Residue changes in a minibinder against an HhH-GPD family protein from Halobacteria

The target is an HhH-GPD family protein from Halobacteria, and the sequence shown may be one domain of it. The family is best known for DNA repair glycosylases.

Target sequence: MPSPSDTLESDPHLGPLWETHGPVAIEPAEDLFERTIVSIVNQQLSVDSAAAIQERLFDAVEITPAGVLAAEESTLRETGLSGSKVEYVRNVARAFEEHGYDHAYFEGMPDDAVADELTEIAGVGPWSAKMFLMFGLGREDVFPVEDLGIRAGMSEVVDPELTRAEMRDHAEAWAPHRSYASLLLWNAVD

The binder is a minibinder of 65 residues, built from three helices.

Starting binder sequence: MLTKEEVKEVAYQHGLNLLSWMGVSYEEIKEIIDAYEEVADDDDDDDEQTVKQQSFAFKELKKRR

Structure prediction before any mutation:
């Protein structure tokens, strides 16, 4: 099985980025639920506003599926969560409880199957599912074409005329290390 | 209709969640975003700000790690 450096260092488009920014690392998160809850808190907020809400939420509620589901809606709202975010964090908590989501649950599950399952949760979209795969589960072969920075990186180092479908097709050359390719692409535009 | 300040705010929001998924604390995210603001080009649109902020953040994280 080739290493990330075997795949990327010799790649005609990514080789220069590897030389400048490599090596890059992919690490899983310890707490999948917490990362997902925090991602919902962050939506459409400044850093200062998100931090204040996260602090109040973590003080008021145990950040486990059971803890979120046991909390009264008014308690969640009083932390500063909007009504829709209260709904979203409860949806995530129900899904985690119902399915038993943890690292073991997803072990061996193909990336597409993980993304399909997660995006059924109202509040979790395709971009978030890719972040969950890449930074939650530490999956090494994720290409988040949904991300503006990734598309800008592709335009910069490959071809400014590519559609999203063509970007995905080109990125097949970087399998099975597309997460590492993505980390390089985020560095491409100065 | 977005002002220049609101354009910068949108860029900050996009960068926040990527860094948060990577496990970066709010304190460090704020330090990185503040540092980017000192070098940001006010003439960049919100997409350009988002992309450049993300690239800047990756470089800053490498320096700090």

The site on the target is largely nonpolar, with polar and charged residues around it. Target residues W127, M131, F132 and F135 form one greasy stretch, which the binder's helix 1 covers, chiefly through W21 and L18. Target residues V47, A50 and A51 meet helix 2, where binder Y26 and I29 lie, while binder K30 pairs with target D48. Helix 3 runs along target residues L148, L183, W186 and N187 and reaches the charged D190. Structures and binding outcomes alike are computed by a model, not measured. Each mutant below is compared with the template, the best design so far, which is at first the starting design; a mutant predicted to bind better becomes the new template.

The model suggests that S55N leaves affinity for the target lower than before. Binder S55, on helix 3, hydrogen-bonds to the backbone of target N187 and V189. N55 keeps both bonds and also touches V189, but nearby F58 loses L183, and K59 loses H21 and its bond to the backbone of N187. The bulkier side chain may disturb its neighbors. The template is unchanged.

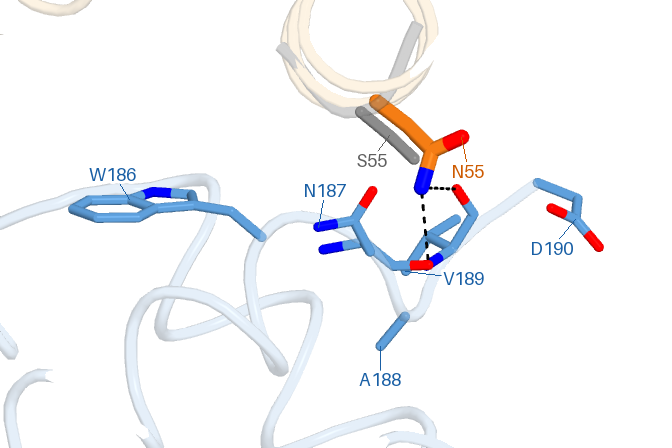
S55N on the binder, with target residues W186, N187, A188, V189 and D190; the old side chain is gray, the new one orange and the target blue. Only one of the repeated predictions is pictured each time, with dashes for its possible hydrogen bonds; the text follows the consensus of the predictions, so the two can differ.

Adding N17Q to the binder should make binding tighter. Binder N17, on helix 1, hydrogen-bonds to N42 and to the backbone of S39, and touches W127. Q17 keeps the backbone bond and W127 but gives up N42, while binder Q13 gains hydrogen bonds to the backbone of N42 and L45. The longer amide may suit this polar edge better, perhaps partly through Q13. Q17 is carried forward.

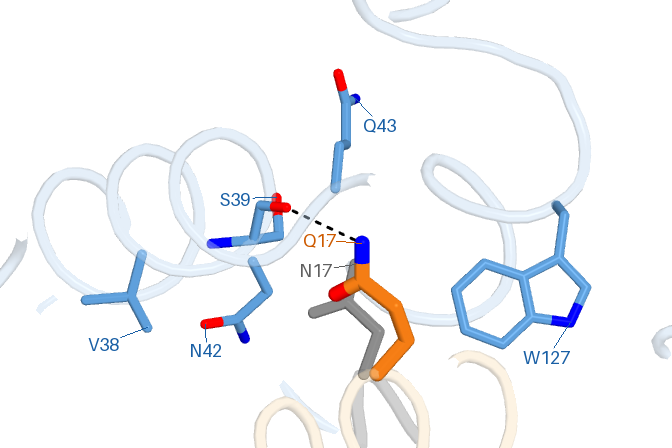
N17Q on the binder, with target residues V38, S39, N42, Q43 and W127.

It is F58L whose consequences for binding are reported here: predicted binding holds at about the same level. Binder F58, on helix 3, lies against target L183 and W186. L58 keeps W186 and exchanges L183 for N187. One nonpolar side chain replaces another, which probably explains the small effect. The template keeps F58.

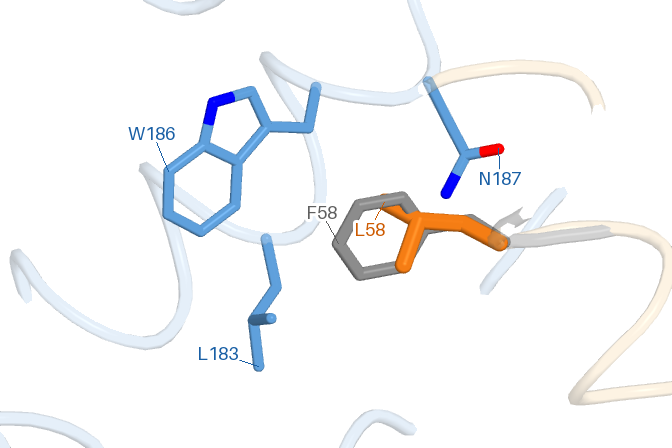
F58L on the binder, with target residues L183, W186 and N187.

Relative to the template, the triple mutant L16I, L18E and S55K seems to disfavor complex formation strongly in the model. On helix 1, binder L16 touches N42 and V47, and L18 touches F135 and W186; S55 holds its backbone bonds on helix 3. The model no longer places the mutant with confidence, so no new contacts can be read. An acidic E18 facing two aromatic residues is a plausible liability, but the three changes are not separated. None is kept.

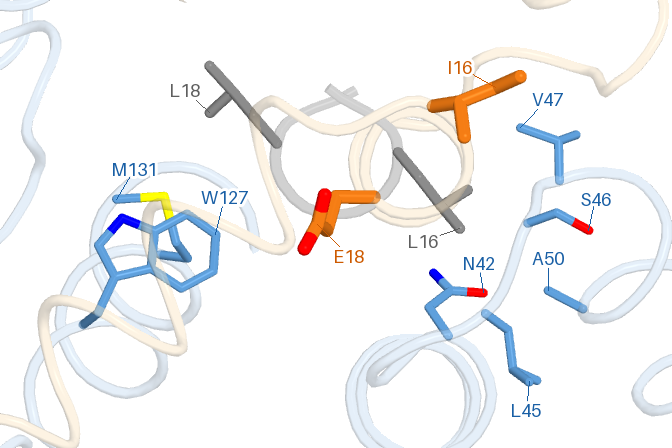
L16I and L18E on the binder, laid onto the earlier design's pose, with target residues N42, L45, S46, V47, A50, W127 and M131.

The model suggests that K30T leaves affinity for the target lower than before. Binder K30, on helix 2, forms a salt bridge with target D48 and rests on V47. T30 only grazes both, although Q17 now touches N42. Threonine is shorter and uncharged, so the likely cost is the lost charge pairing. K30 stays in the template.

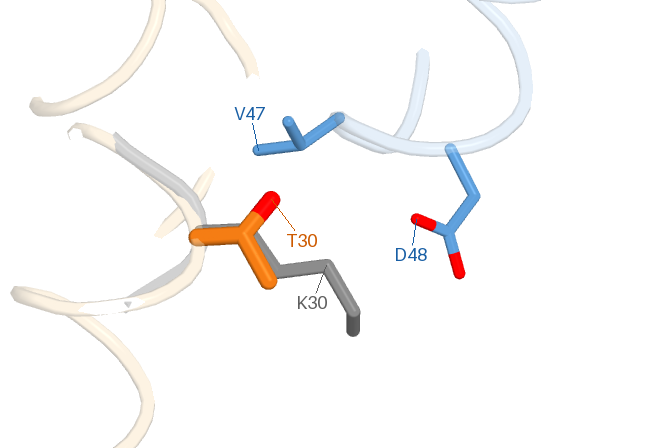
K30T on the binder, with target residues V47 and D48.

Adding Q54T, S55A and K63R together to the binder should make binding tighter. All three sit on helix 3. Binder Q54 grazes D147, G149 and W186, whereas T54 settles against W186. A55 loses the hydrogen bonds of S55 to the backbone of N187 and V189 but still touches N187, and residue 63 has no steady target contact either way. A smaller side chain at 54 may fit better beside W186, though the gain cannot be assigned to one change. All three are carried forward.

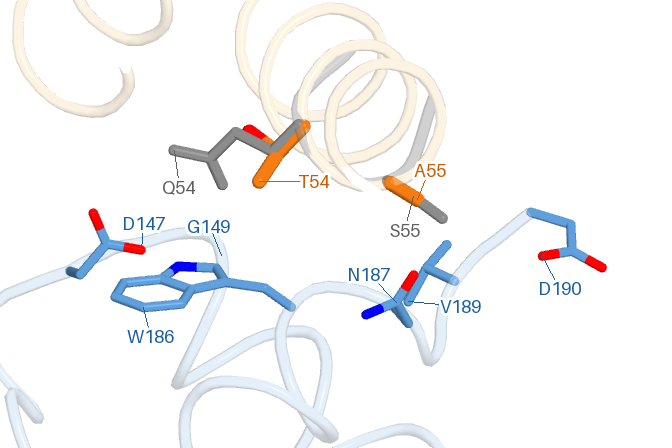
S55A and Q54T on the binder, with target residues D147, G149, W186, N187, V189 and D190.

It is F58M whose consequences for binding are reported here: predicted binding is about the same. In the current template, binder F58 touches L183, W186 and N187. M58 retains W186 and N187 but not L183, and neighboring K59 gains H21. Methionine is also nonpolar, which may be enough here. The template again keeps F58.

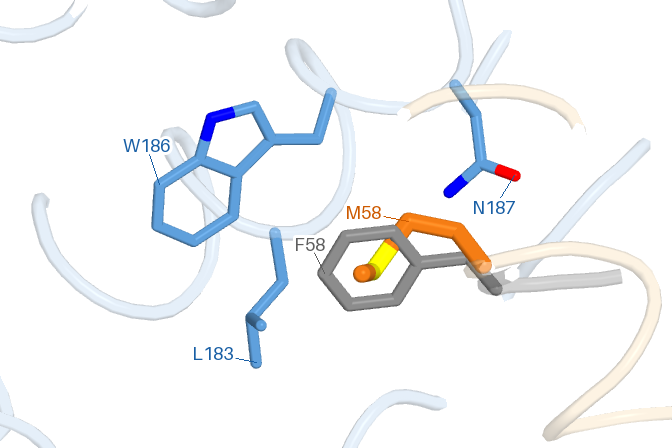
F58M on the binder, with target residues L183, W186 and N187.

Relative to the template, the combination of Q13S, H14P and V51F seems, in the model, to disfavor complex formation with the target. On helix 1, binder Q13 bonds to the backbone of N42 and L45, and H14 bonds to D147; S13 and P14 make no steady contact. On helix 3, F51 touches the same L148, A152 and V189 as V51 did. The lost polar contacts may account for the drop, but the changes are not tested singly. None is kept.

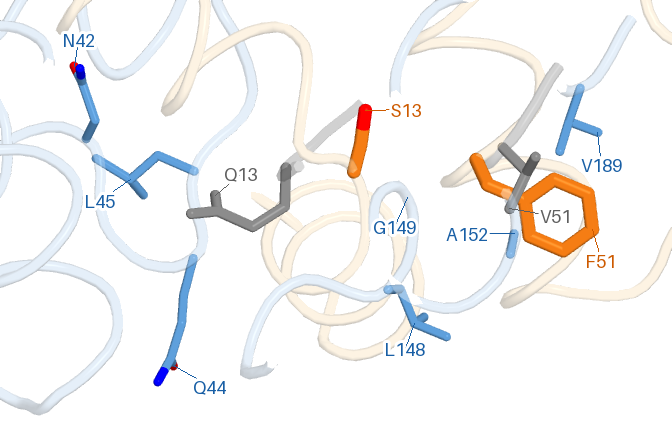
V51F and Q13S on the binder, with target residues N42, Q44, L45, L148, G149, A152 and V189.

The model suggests that Q17T, W21I and I29V together leave affinity for the target far lower than before. On helix 1, Q17 bonds to the backbone of S39, and W21 spans R35, T36, S39, W127, M131, F132 and F135; on helix 2, I29 touches V47. The mutant's placement is no longer confident. Every change shortens or shrinks a side chain, so lost coverage is a reasonable inference, with no way to divide the blame. The template is unchanged.

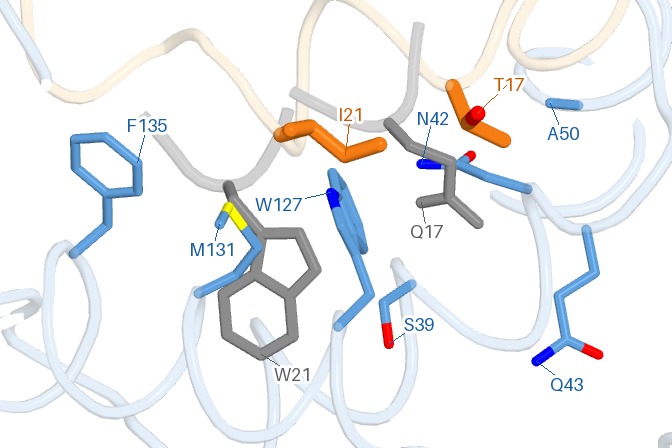
W21I and Q17T on the binder, laid onto the earlier design's pose, with target residues S39, N42, Q43, A50, W127, M131 and F135.

Adding G23A to the binder should make binding much weaker. Binder G23 lies in the loop between helices 1 and 2 and comes only slightly near target R35. With A23 the model finds no pose it trusts. So little contact is at stake that the contacts do not explain the loss; glycine's unusual backbone freedom may matter in this loop. G23 stays.

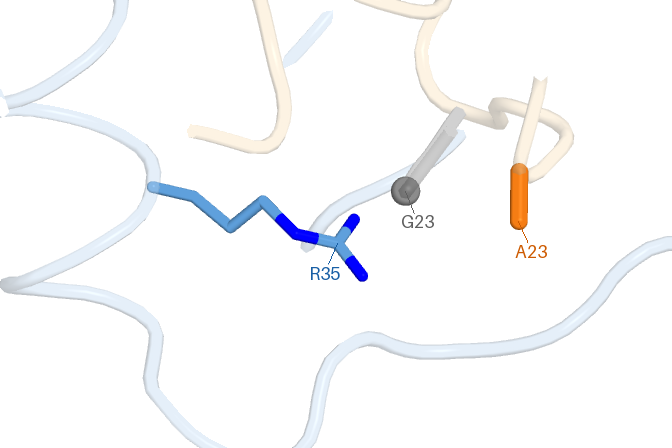
G23A on the binder, laid onto the earlier design's pose, with target residue R35.

It is W21R whose consequences for binding are reported here: predicted binding worsens greatly. Binder W21 covers the aromatic and nonpolar stretch W127, M131, F132 and F135, and its backbone bonds to R35. R21 leaves the model without a confident placement. A positive charge suits this greasy surface poorly, and R35 close by probably adds repulsion. W21 stays.

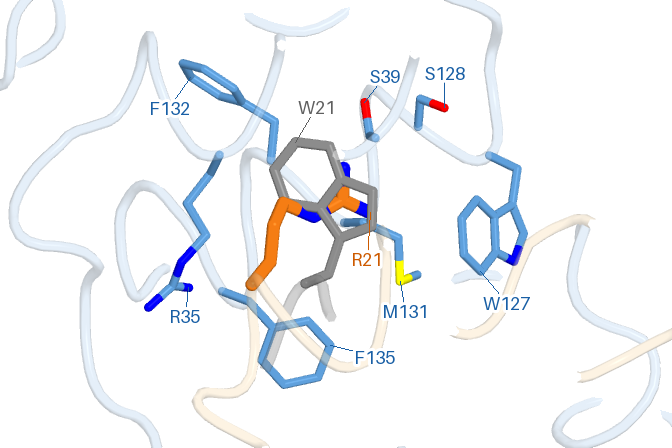
W21R on the binder, laid onto the earlier design's pose, with target residues R35, S39, W127, S128, M131, F132 and F135.

Relative to the template, A55S seems to leave predicted complex formation about as it was. A55 only touches N187. S55 restores the hydrogen bonds to the backbone of N187 and V189, and K59 gains one to N187, while F58 loses its contact there. Hydrogen bonds that replace those to water may add little overall. The template keeps A55.

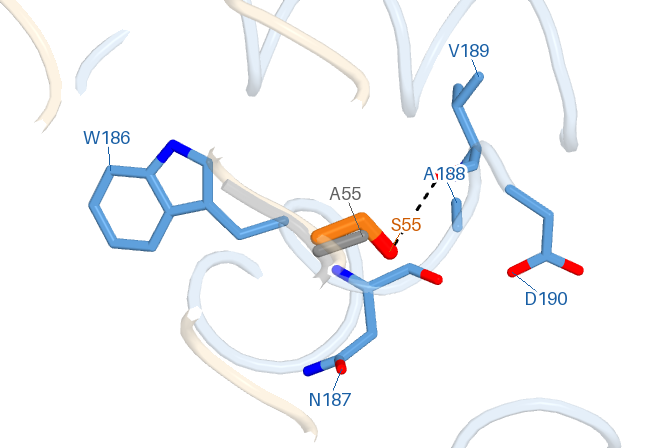
A55S on the binder, with target residues W186, N187, A188, V189 and D190.

The model suggests that Q53F leaves affinity for the target higher than before. Binder residue 53, on helix 3, has no steady target contact as glutamine or as phenylalanine. Elsewhere, E9 gains S46, and Q13 exchanges its backbone bonds for contacts with Q44 and L45. These shifts do not clearly explain the gain. F53 is carried forward.

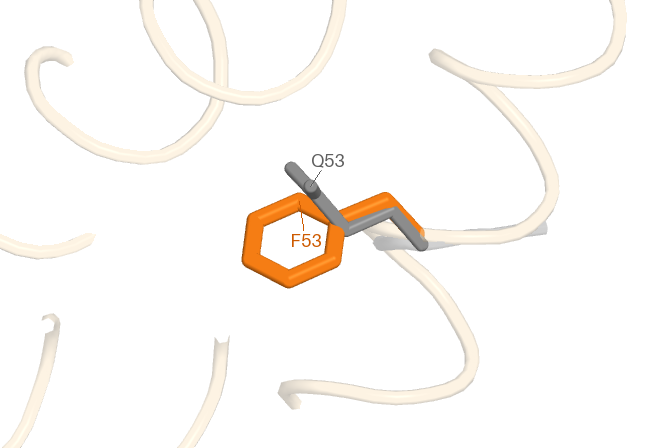
Q53F on the binder; no target residue is close enough to be drawn.

Adding W21I, Y26F and T50W together to the binder should make binding weaker. I21 keeps the backbone bond to R35 and touches S39, W127, M131 and F135, but loses T36 and F132. On helix 2, F26 loses the hydrogen bond of Y26 to N42 while keeping its nonpolar contacts; on helix 3, W50 still meets L148. Less aromatic coverage at 21 is a likely contributor, but the changes remain unseparated. None is kept.

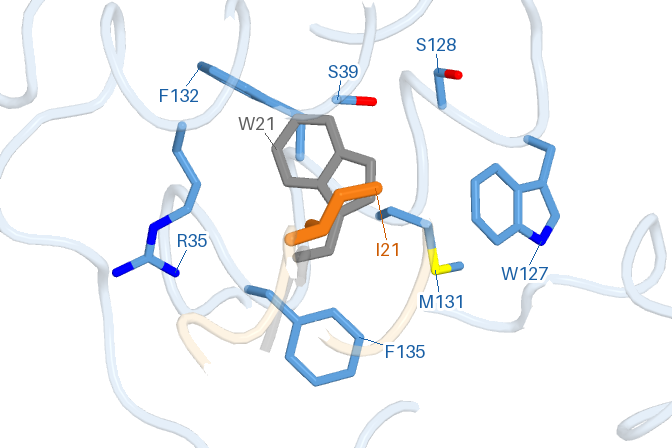
W21I on the binder, with target residues R35, S39, W127, S128, M131, F132 and F135.

It is D47E whose consequences for binding are reported here: predicted binding is about the same. Binder D47, at the start of helix 3, touches L148, and so does E47; K30 loses its contact with V47. The charge is unchanged and the side chain only slightly longer, which fits the small effect. The template keeps D47.

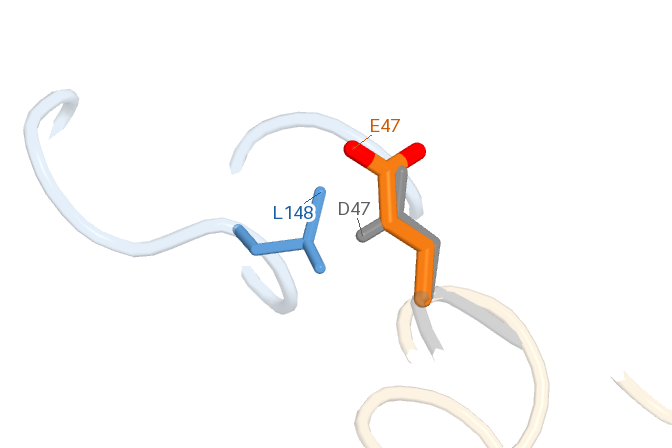
D47E on the binder, with target residue L148.

Relative to the template, L18W seems, in the model, to disfavor complex formation with the target. Binder L18 lies among W127, F135 and W186. W18 touches only W127, and I33 on helix 2 loses V47. The larger ring system probably does not fit the space leucine fills. L18 stays.

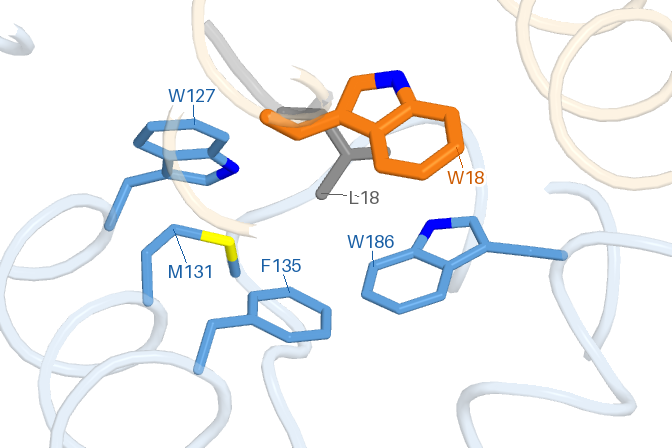
L18W on the binder, with target residues W127, M131, F135 and W186.

The best design overall is therefore the Q53F mutant, which also carries N17Q, Q54T, S55A and K63R. Its predicted binding is far better than that of the starting design.

Final binder sequence: MLTKEEVKEVAYQHGLQLLSWMGVSYEEIKEIIDAYEEVADDDDDDDEQTVKFTAFAFKELKRRR

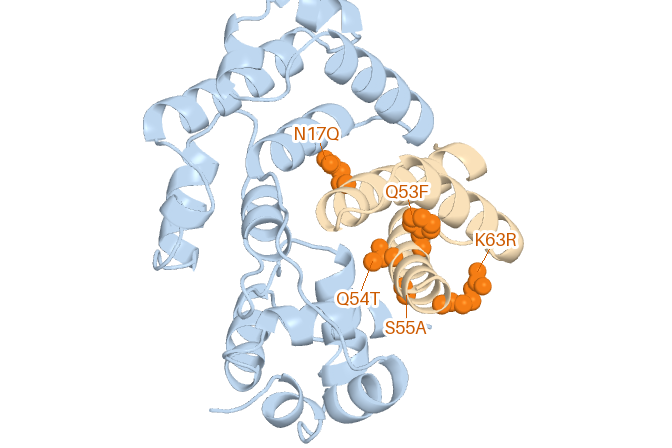
The whole final complex, with the target pale blue, the binder pale orange and the side chains that differ from the start as orange spheres.

What the predictions favor is a binder that covers the target's greasy stretch with helix 1. Position 21 carries most of this contact and calls for a large aromatic: arginine alone is strongly disfavored, and isoleucine appears only in combinations that fare worse. Position 18 wants a nonpolar side chain of leucine's size, since tryptophan is disfavored and glutamate fails in company. At 17, glutamine is preferred to asparagine. On helix 2, position 30 should keep a positive charge for target D48. The loop glycine at 23 should stay, for reasons the contacts do not show.

Helix 3 is more forgiving. Position 58 accepts phenylalanine, leucine or methionine against W186, and 47 accepts either acid. Position 55 is best kept small: alanine and serine are about equal, while asparagine is disfavored. The benefit of threonine at 54 is known only alongside its partner changes, and that of phenylalanine at 53 lacks a contact explanation. Above all, the predictions advise against putting charge on the nonpolar surface or giving up the salt bridge at its edge.